The target is antitoxin HicB from an unclassified Curtobacterium.

Target sequence: MTTKHTVRAQRDGRSWLVWIDDELRTQARRQRDVELMARDWLANMHDRDADSFTLDVEFVLPDSVRAHLDRAVELRAEADRARRAATNETAAAARELHEAGLTLREIGPLLDVSYQRAQQLVAAAE

Starting minibinder sequence: MLKKLKDAEIIEEYGKMKEDNIELEEIVFKSGMSDRSKAVILFELHIMYVFFRKEVKRVLKEE

The two are predicted to dock like this:
Amino acid sequence: MTTKHTVRAQRDGRSWLVWIDDELRTQARRQRDVELMARDWLANMHDRDADSFTLDVEFVLPDSVRAHLDRAVELRAEADRARRAATNETAAAARELHEAGLTLREIGPLLDVSYQRAQQLVAAAE
Amino acid sequence: MLKKLKDAEIIEEYGKMKEDNIELEEIVFKSGMSDRSKAVILFELHIMYVFFRKEVKRVLKEE
Repeated sequence: MTTKHTVRAQRDGRSWLVWIDDELRTQARRQRDVELMARDWLANMHDRDADSFTLDVEFVLPDSVRAHLDRAVELRAEADRARRAATNETAAAARELHEAGLTLREIGPLLDVSYQRAQQLVAAAE
Repeated sequence: MLKKLKDAEIIEEYGKMKEDNIELEEIVFKSGMSDRSKAVILFELHIMYVFFRKEVKRVLKEE
């Protein structure tokens, strides 16, 4: 129905820099003013009715901040893999003891786990 | 500077300002300035347009 414009805003210093349709056009002092400044720019710089278009506003993180967040995600995935690997090693230990003839009642105390946990570990090693 | 223009001159000066601003925007976009520095200049152009359009509307009696 009406023209759609993209608006991207990123904080830099004490201001929010405002890109409209991928070009840097203006700035706003407060995050809440970004949409108003973009609409005002479009209405005045393009001589258009302020109600004749819609805005798709996105607030973006600096590349360096995004890089930190991405690294945190990678580290969490590594931690999850390490935790699963440790559980698998404990299960392998429980299985070896069981194959050596120890009962679950003996295995639990040796691995410092409950009887039920020892049972789960021996079953999981399969 | 534009504050001292007579009402009859304001329409003509608005046209000149639009042409000058297009050229100035191109210079800013092609510059090696930081985005922050570019934004300061572009914001000043934005504010100037808002002020000038209000004056044009007043002169044309389209308050």

All structures and binding outcomes here are computed predictions, not measurements.

The first mutant carries Glu25→Phe and Tyr49→Phe. In the starting binder, the initial parent, Glu25 forms a salt bridge with target Arg25 and Tyr49 rests against target Met45. Is the expected result a gain, a loss or a wash?

Prediction: A large loss. The mutant cannot be placed reliably on the target. Both edits remove polar groups, but their effects cannot be separated, and the parent stays.

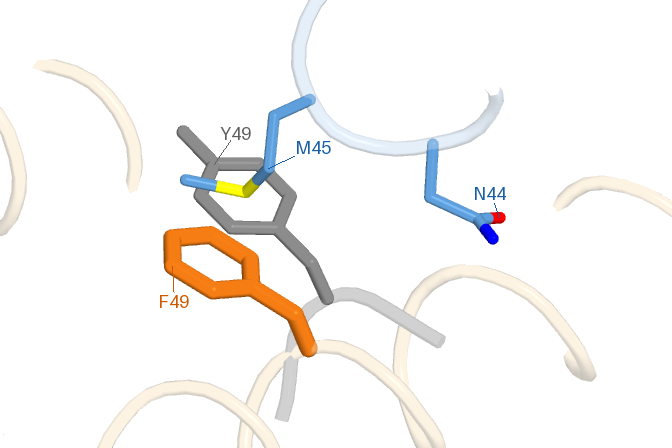
Tyr49→Phe, overlaid on the parent's pose, with the old side chain gray, the new one orange and target Asn44 and Met45 blue. The close-ups each come from a single predicted structure, whose polar contacts are dashed; a bond that most other predictions lack is treated as absent in the text.

Binder Phe29 grazes target Glu23, Leu24 and Arg25, while binder Asp35 lies against target Trp19. Is a mutant with Phe29→Glu and Asp35→Met predicted to bind worse than the parent?

Prediction: Yes, far worse, and no dependable complex emerges. A new negative charge near target Glu23 may be unfavorable, though the methionine could also contribute.

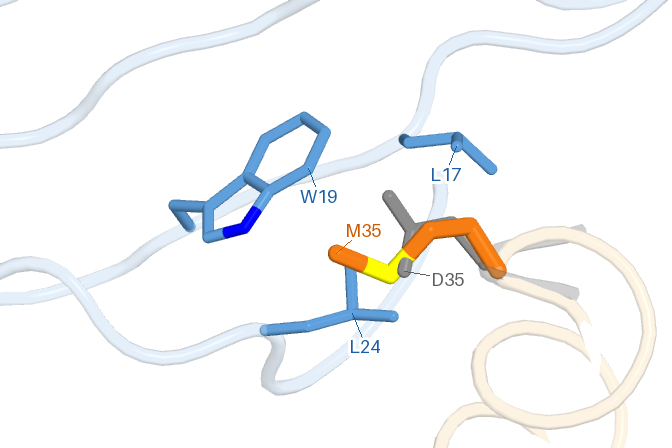
Asp35→Met beside target Leu17, Trp19 and Leu24.

Binder Phe43 contacts target Gln27 and Met37. Binder His46 nestles among target Thr26, Met37, Asp40 and Trp41, hydrogen bonding to Thr26, Asp40 and the Trp41 backbone. Is modelled binding gained or reduced with Phe43→Tyr and His46→Tyr?

Prediction: Greatly reduced, with the binder's position left uncertain. Tyrosine is longer than histidine and lacks its ring nitrogens, so it probably cannot reproduce those hydrogen bonds.

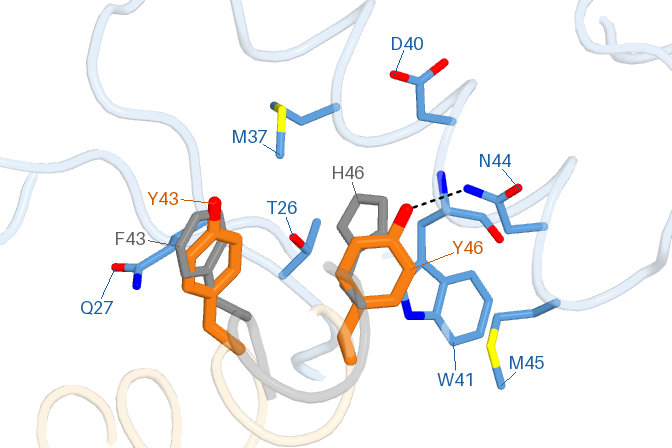
His46→Tyr and Phe43→Tyr with target Thr26, Gln27, Met37, Asp40 and Trp41.

Binder Asp35 meets target Trp19, and binder Arg36 forms a salt bridge with Asp12 on a target strand. Can Asp35→Phe and Arg36→Gln be ordered without expecting a loss of binding?

Prediction: No, binding is expected to drop sharply. No convincing arrangement is found. Neutral glutamine cannot keep the salt bridge, which may explain part of the drop.

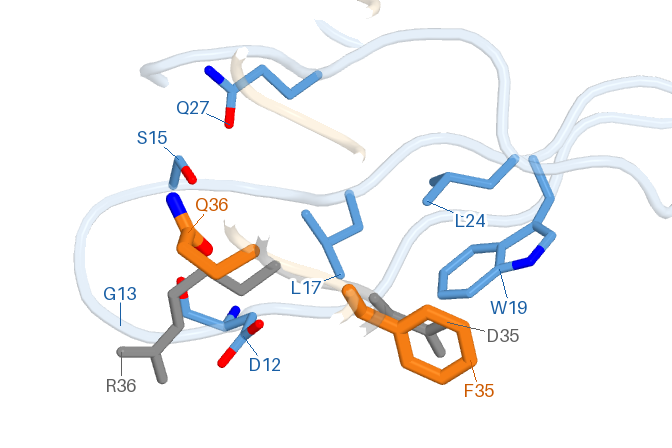
Asp35→Phe and Arg36→Gln near target Asp12, Leu17, Trp19 and Leu24.

On the binder's second helix, Phe43 touches target Gln27 and Met37, and Val50 touches target Asn44. Could Phe43→Leu and Val50→Leu boost predicted affinity?

Prediction: No, predicted affinity falls steeply and the docking is unresolved. A larger hydrophobic side chain at binder position 50 may suit its polar surroundings poorly, but neither edit is tested alone.

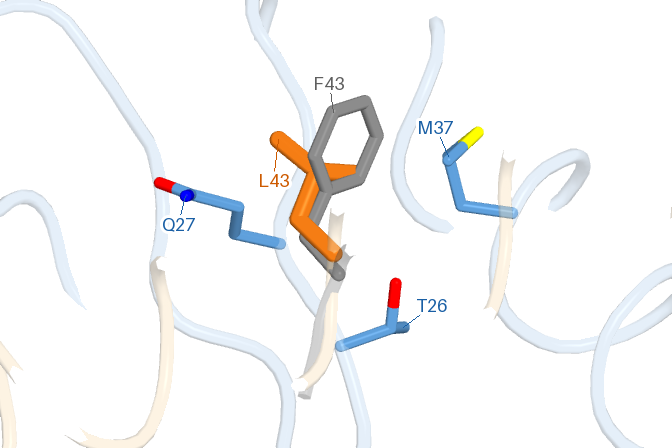
Phe43→Leu beside target Thr26, Gln27 and Met37.

Binder Val40 only brushes target Gln27. Binder Arg53 lies along target Asn44, hydrogen bonds to it and pairs with target Asp47. A quick check on Val40→Ile with Arg53→Leu: gain, loss or wash?

Prediction: A large loss, without a trustworthy bound structure. Leucine can supply neither the hydrogen bond nor the positive charge, a plausible cause.

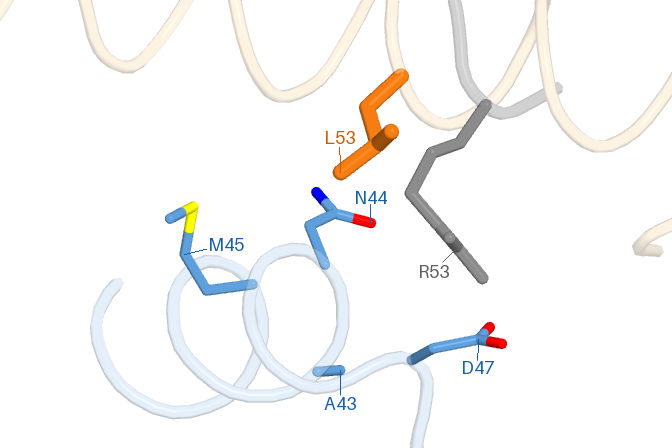
Arg53→Leu near target Ala43, Asn44, Met45 and Asp47.

Binder Arg36 pairs with target Asp12, and binder Leu42 sits against the target strand at Leu24 and Arg25. Is the mutant with Arg36→Lys and Leu42→Gln expected to bind worse than the parent?

Prediction: Yes, much worse, and its placement is unreliable. Lysine preserves the charge, so suspicion falls more on putting polar glutamine where leucine provided nonpolar contact.

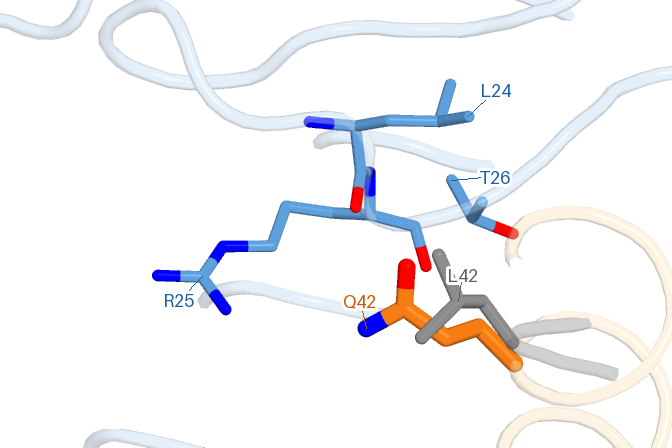
Leu42→Gln beside target Leu24, Arg25 and Thr26.

Binder Asp35 and Arg36 contact target Trp19 and Asp12, respectively. Is computed binding gained or reduced with Asp35→Glu and Arg36→Gln?

Prediction: Heavily reduced, with no clear binding mode. Arg36→Gln has now fared badly alongside both a drastic and a mild neighboring edit, suggesting that the positive charge matters.

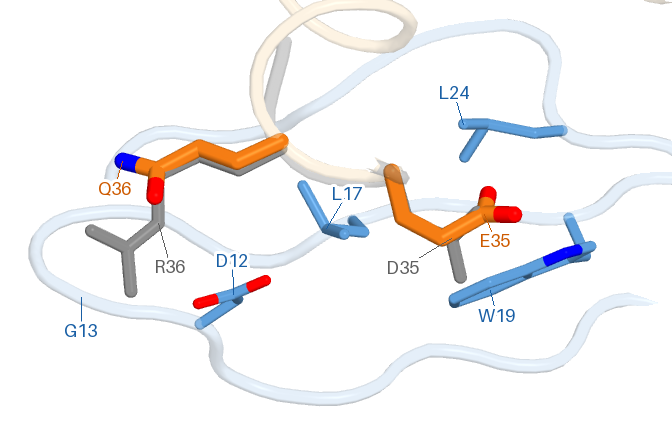
Arg36→Gln and Asp35→Glu with target Asp12, Leu17, Trp19 and Leu24.

Binder Phe29 skims target Glu23, Leu24 and Arg25, and binder Leu42 presses on the latter two. Can Phe29→His and Leu42→His be made without a predicted cost to binding?

Prediction: No, the predicted cost is large. The model cannot settle on a complex. Two polar rings may be a poor replacement for the hydrophobic surface facing target Leu24.

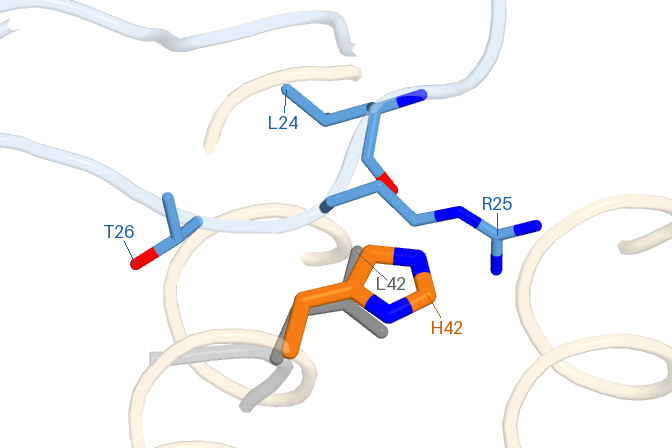
Leu42→His near target Leu24, Arg25 and Thr26.

The same binder pair, facing target Leu24 and Arg25, now receives Phe29→Gln and Leu42→Trp. Could this strengthen modelled binding?

Prediction: No, modelled binding weakens. Binder Trp42 contacts target Leu24 and Arg25 and hydrogen bonds to the Leu24 backbone, while binder Gln29 makes no consistent contact. The new bond apparently does not offset the added bulk or the loss of phenylalanine.

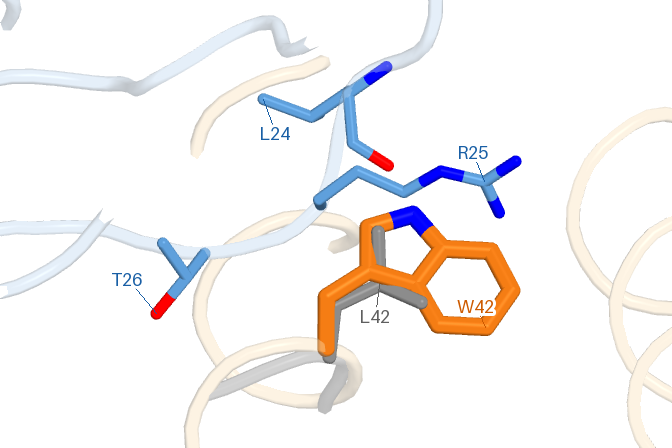
Leu42→Trp beside target Leu24, Arg25 and Thr26.

Binder Phe29 lightly touches the strand bearing target Arg25, and binder His46 hydrogen bonds to target Thr26, Asp40 and Trp41. Do Phe29→Arg and His46→Thr make a gain, a loss or a wash?

Prediction: A large loss, with no credible placement. Threonine is probably too short to span histidine's partners, and the new arginine may repel target Arg25.

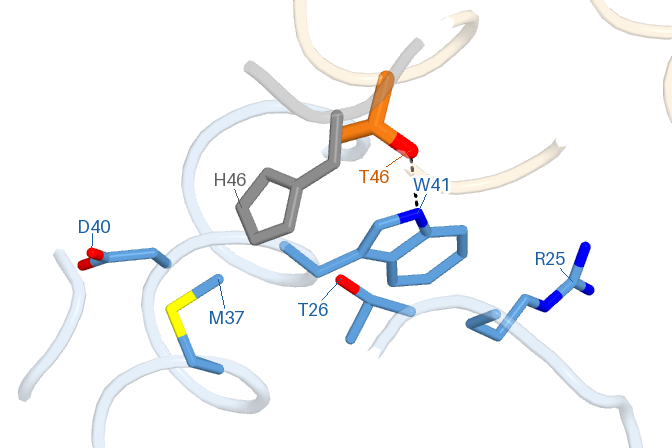
His46→Thr with target Arg25, Thr26, Met37, Asp40 and Trp41.

Binder Leu42 rests on target Leu24 and Arg25, one helical turn from binder His46 and its bonds to target Thr26, Asp40 and Trp41. Do Leu42→Arg and His46→Leu leave predicted binding worse than the parent's?

Prediction: Yes, far worse, and the bound geometry is uncertain. Leucine's side chain cannot hydrogen bond, and arginine brings like charge toward target Arg25. Either could be responsible.

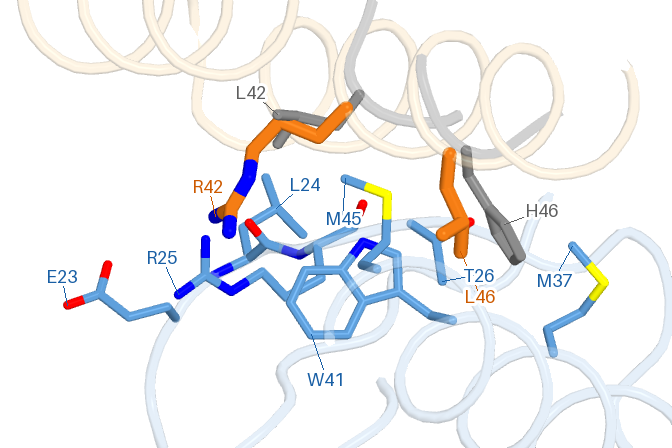
His46→Leu and Leu42→Arg, overlaid on the parent's pose, near target Leu24, Arg25, Thr26, Met37 and Trp41.

Binder Ala39 tucks against target Leu17 and Leu24, while binder Phe29 just reaches target Glu23, Leu24 and Arg25. Is expected binding gained or reduced with Phe29→Tyr and Ala39→Thr?

Prediction: Reduced, with no reliable structure to inspect. Branched, polar threonine may fit poorly against the two leucines. The starting binder remains the parent.

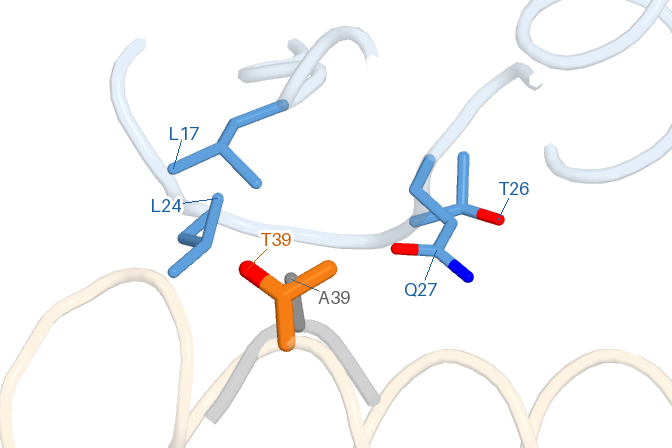
Ala39→Thr near target Leu17, Leu24, Thr26 and Gln27.

Tyr14 and Asp20, on the binder's first helix, have no lasting contact with the target. Can Tyr14→His and Asp20→Ile be ordered without expecting weaker binding?

Prediction: Yes, binding is expected to improve. Neither new residue engages the target consistently. Elsewhere, binder Lys18 now touches target Met45 and hydrogen bonds to its backbone, and binder Phe29 settles against target Glu23. The effect may be indirect, but the contacts do not show how it arises. This mutant becomes the parent.

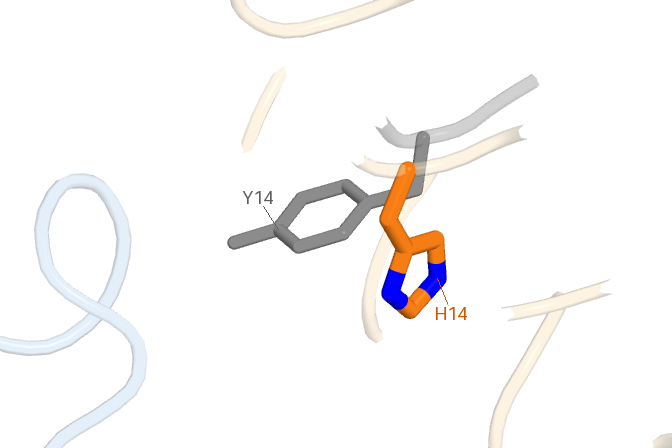
Tyr14→His, with the old binder overlaid on the new pose and no target residue close enough to draw.

Binder Asn21 makes glancing contact with target Met45, and binder Val50 sits against target Asn44. Could Asn21→Trp and Val50→Ser boost computed affinity?

Prediction: Yes, computed affinity rises. Binder Trp21 lies across Trp41, Asn44 and Met45 of the target helix, and binder Ser50 hydrogen bonds to target Asp40. Binder Lys18 also gains a salt bridge to target Asp47, and binder Asp35 a contact with target Leu24. The broad ring probably buries more surface while the small hydroxyl suits a polar spot, though their shares are unknown. Both edits carry forward.

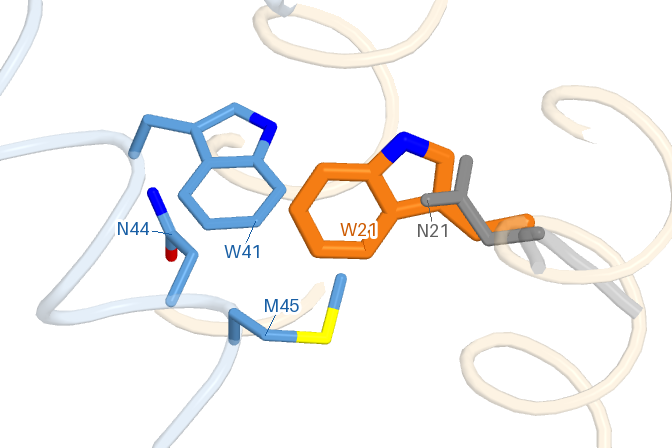
Asn21→Trp beside target Trp41, Asn44 and Met45.

In this parent, Glu25 forms a salt bridge with target Arg25 and Phe29 leans on target Glu23. What is expected of Glu25→Gln with Phe29→Leu: gain, loss or wash?

Prediction: A gain. Binder Gln25 trades the salt bridge for a hydrogen bond to target Trp41, binder Leu29 contacts target Glu23 and Leu24, and binder Ser50 adds a hydrogen bond to target Asn44. That salt bridge appears dispensable here, and leucine may fit the strand better while staying hydrophobic. Both edits join the parent.

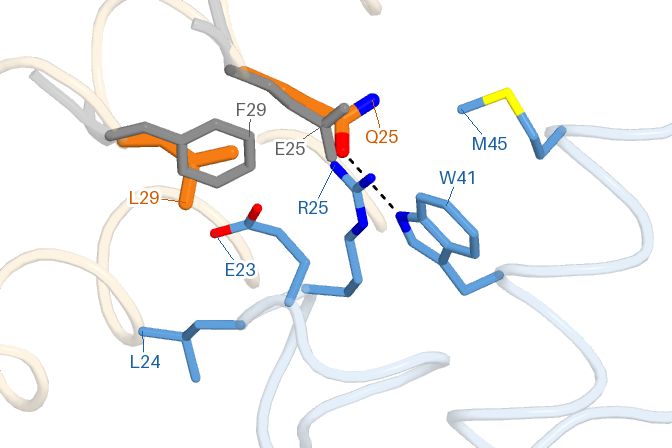
Phe29→Leu and Glu25→Gln with target Glu23, Leu24, Arg25, Trp41 and Met45.

Binder Arg36 still pairs with target Asp12, and binder Ile47 scarcely reaches target Met37. Is the mutant with Arg36→Lys and Ile47→Val predicted to bind worse than the parent?

Prediction: No, they are comparable. Binder Lys36 keeps the salt bridge, binder Val47 has no persistent contact, and binder Ala39 loses a contact with target Gln27. Either positive side chain seems adequate, which points further toward Leu42→Gln in the earlier lysine mutant, although the parent differed. Neither edit is kept.

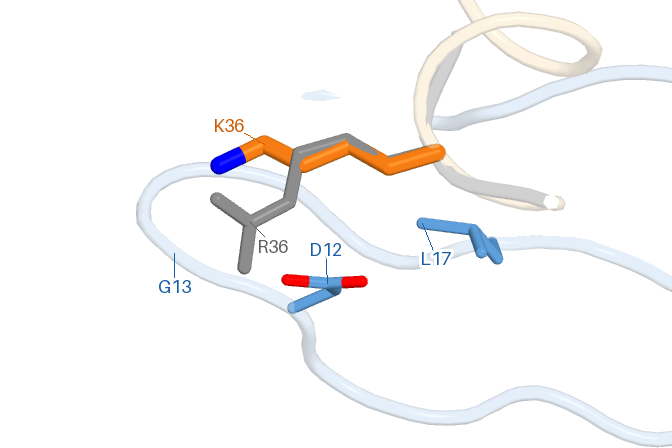
Arg36→Lys near target Asp12, Gly13 and Leu17.

Binder Phe43 lies against target Gln27 and Met37, and binder Tyr49 now rests on target Asn44. Is modelled binding gained or reduced with Phe43→Arg and Tyr49→Ile?

Prediction: Neither; it is about level. Binder Arg43 leaves target Met37, touches target Gln27 and hydrogen bonds to its backbone, but also meets the like charge of target Arg29. Binder Ile49 keeps contact with target Asn44.

Binder Arg53 now rests on target Ala43 and shifts a hydrogen bond from that residue's backbone to the backbone of target Arg48. Binder Lys18 loses its salt bridge to target Asp47, and binder Ser50 its bond to target Asn44. Gains and losses plausibly cancel, and the parent stays.

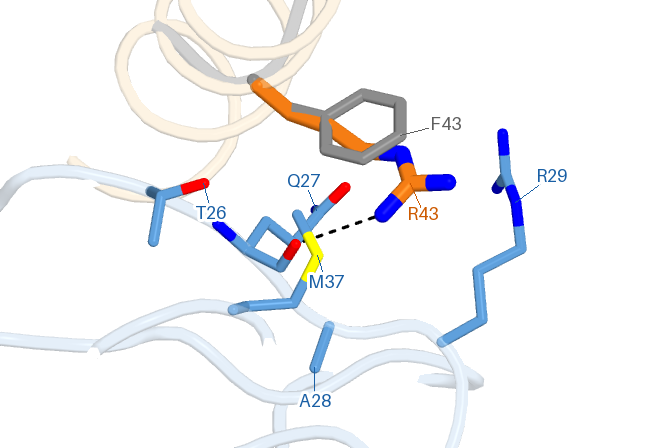
Phe43→Arg beside target Thr26, Gln27, Ala28, Arg29 and Met37.

The best design overall carries Tyr14→His, Asp20→Ile, Asn21→Trp, Glu25→Gln, Phe29→Leu and Val50→Ser. It is predicted to bind far better than the start, with a confidently modelled interface.

Final sequence: MLKKLKDAEIIEEHGKMKEIWIELQEIVLKSGMSDRSKAVILFELHIMYSFFRKEVKRVLKEE

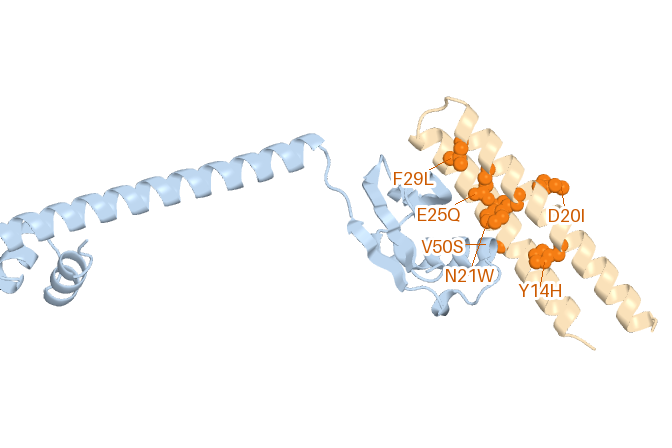
The whole final complex, with the target pale blue, the binder pale orange and side chains that differ from the start as orange spheres.

The predictions favor a second binder helix centered on His46, which hydrogen bonds to target Thr26, Asp40 and the Trp41 backbone. Nearby, they favor small Ala39 and nonpolar Leu42 against target Leu24, and small, polar Ser50 facing target Asp40 and Asn44. Positive charges flank this core: arginine or lysine at binder position 36 for target Asp12, and binder Arg53 for target Asp47. Binder positions 43 and 49 allow some variation.

On the first helix, they favor Lys18 reaching target Met45 and Asp47, a broad aromatic Trp21 over target Trp41 and Met45, a neutral Gln25 bonding to target Trp41, and a hydrophobic Leu29 against target Glu23 and Leu24. Binder His14 and Ile20 are favored together despite lacking consistent target contact.

The predictions argue against replacing binder His46, removing the charge at binder positions 36 or 53, enlarging binder Ala39, or putting polar or bulkier side chains at binder positions 29 and 42. Because every mutant pairs two edits, these preferences for individual positions remain inferences.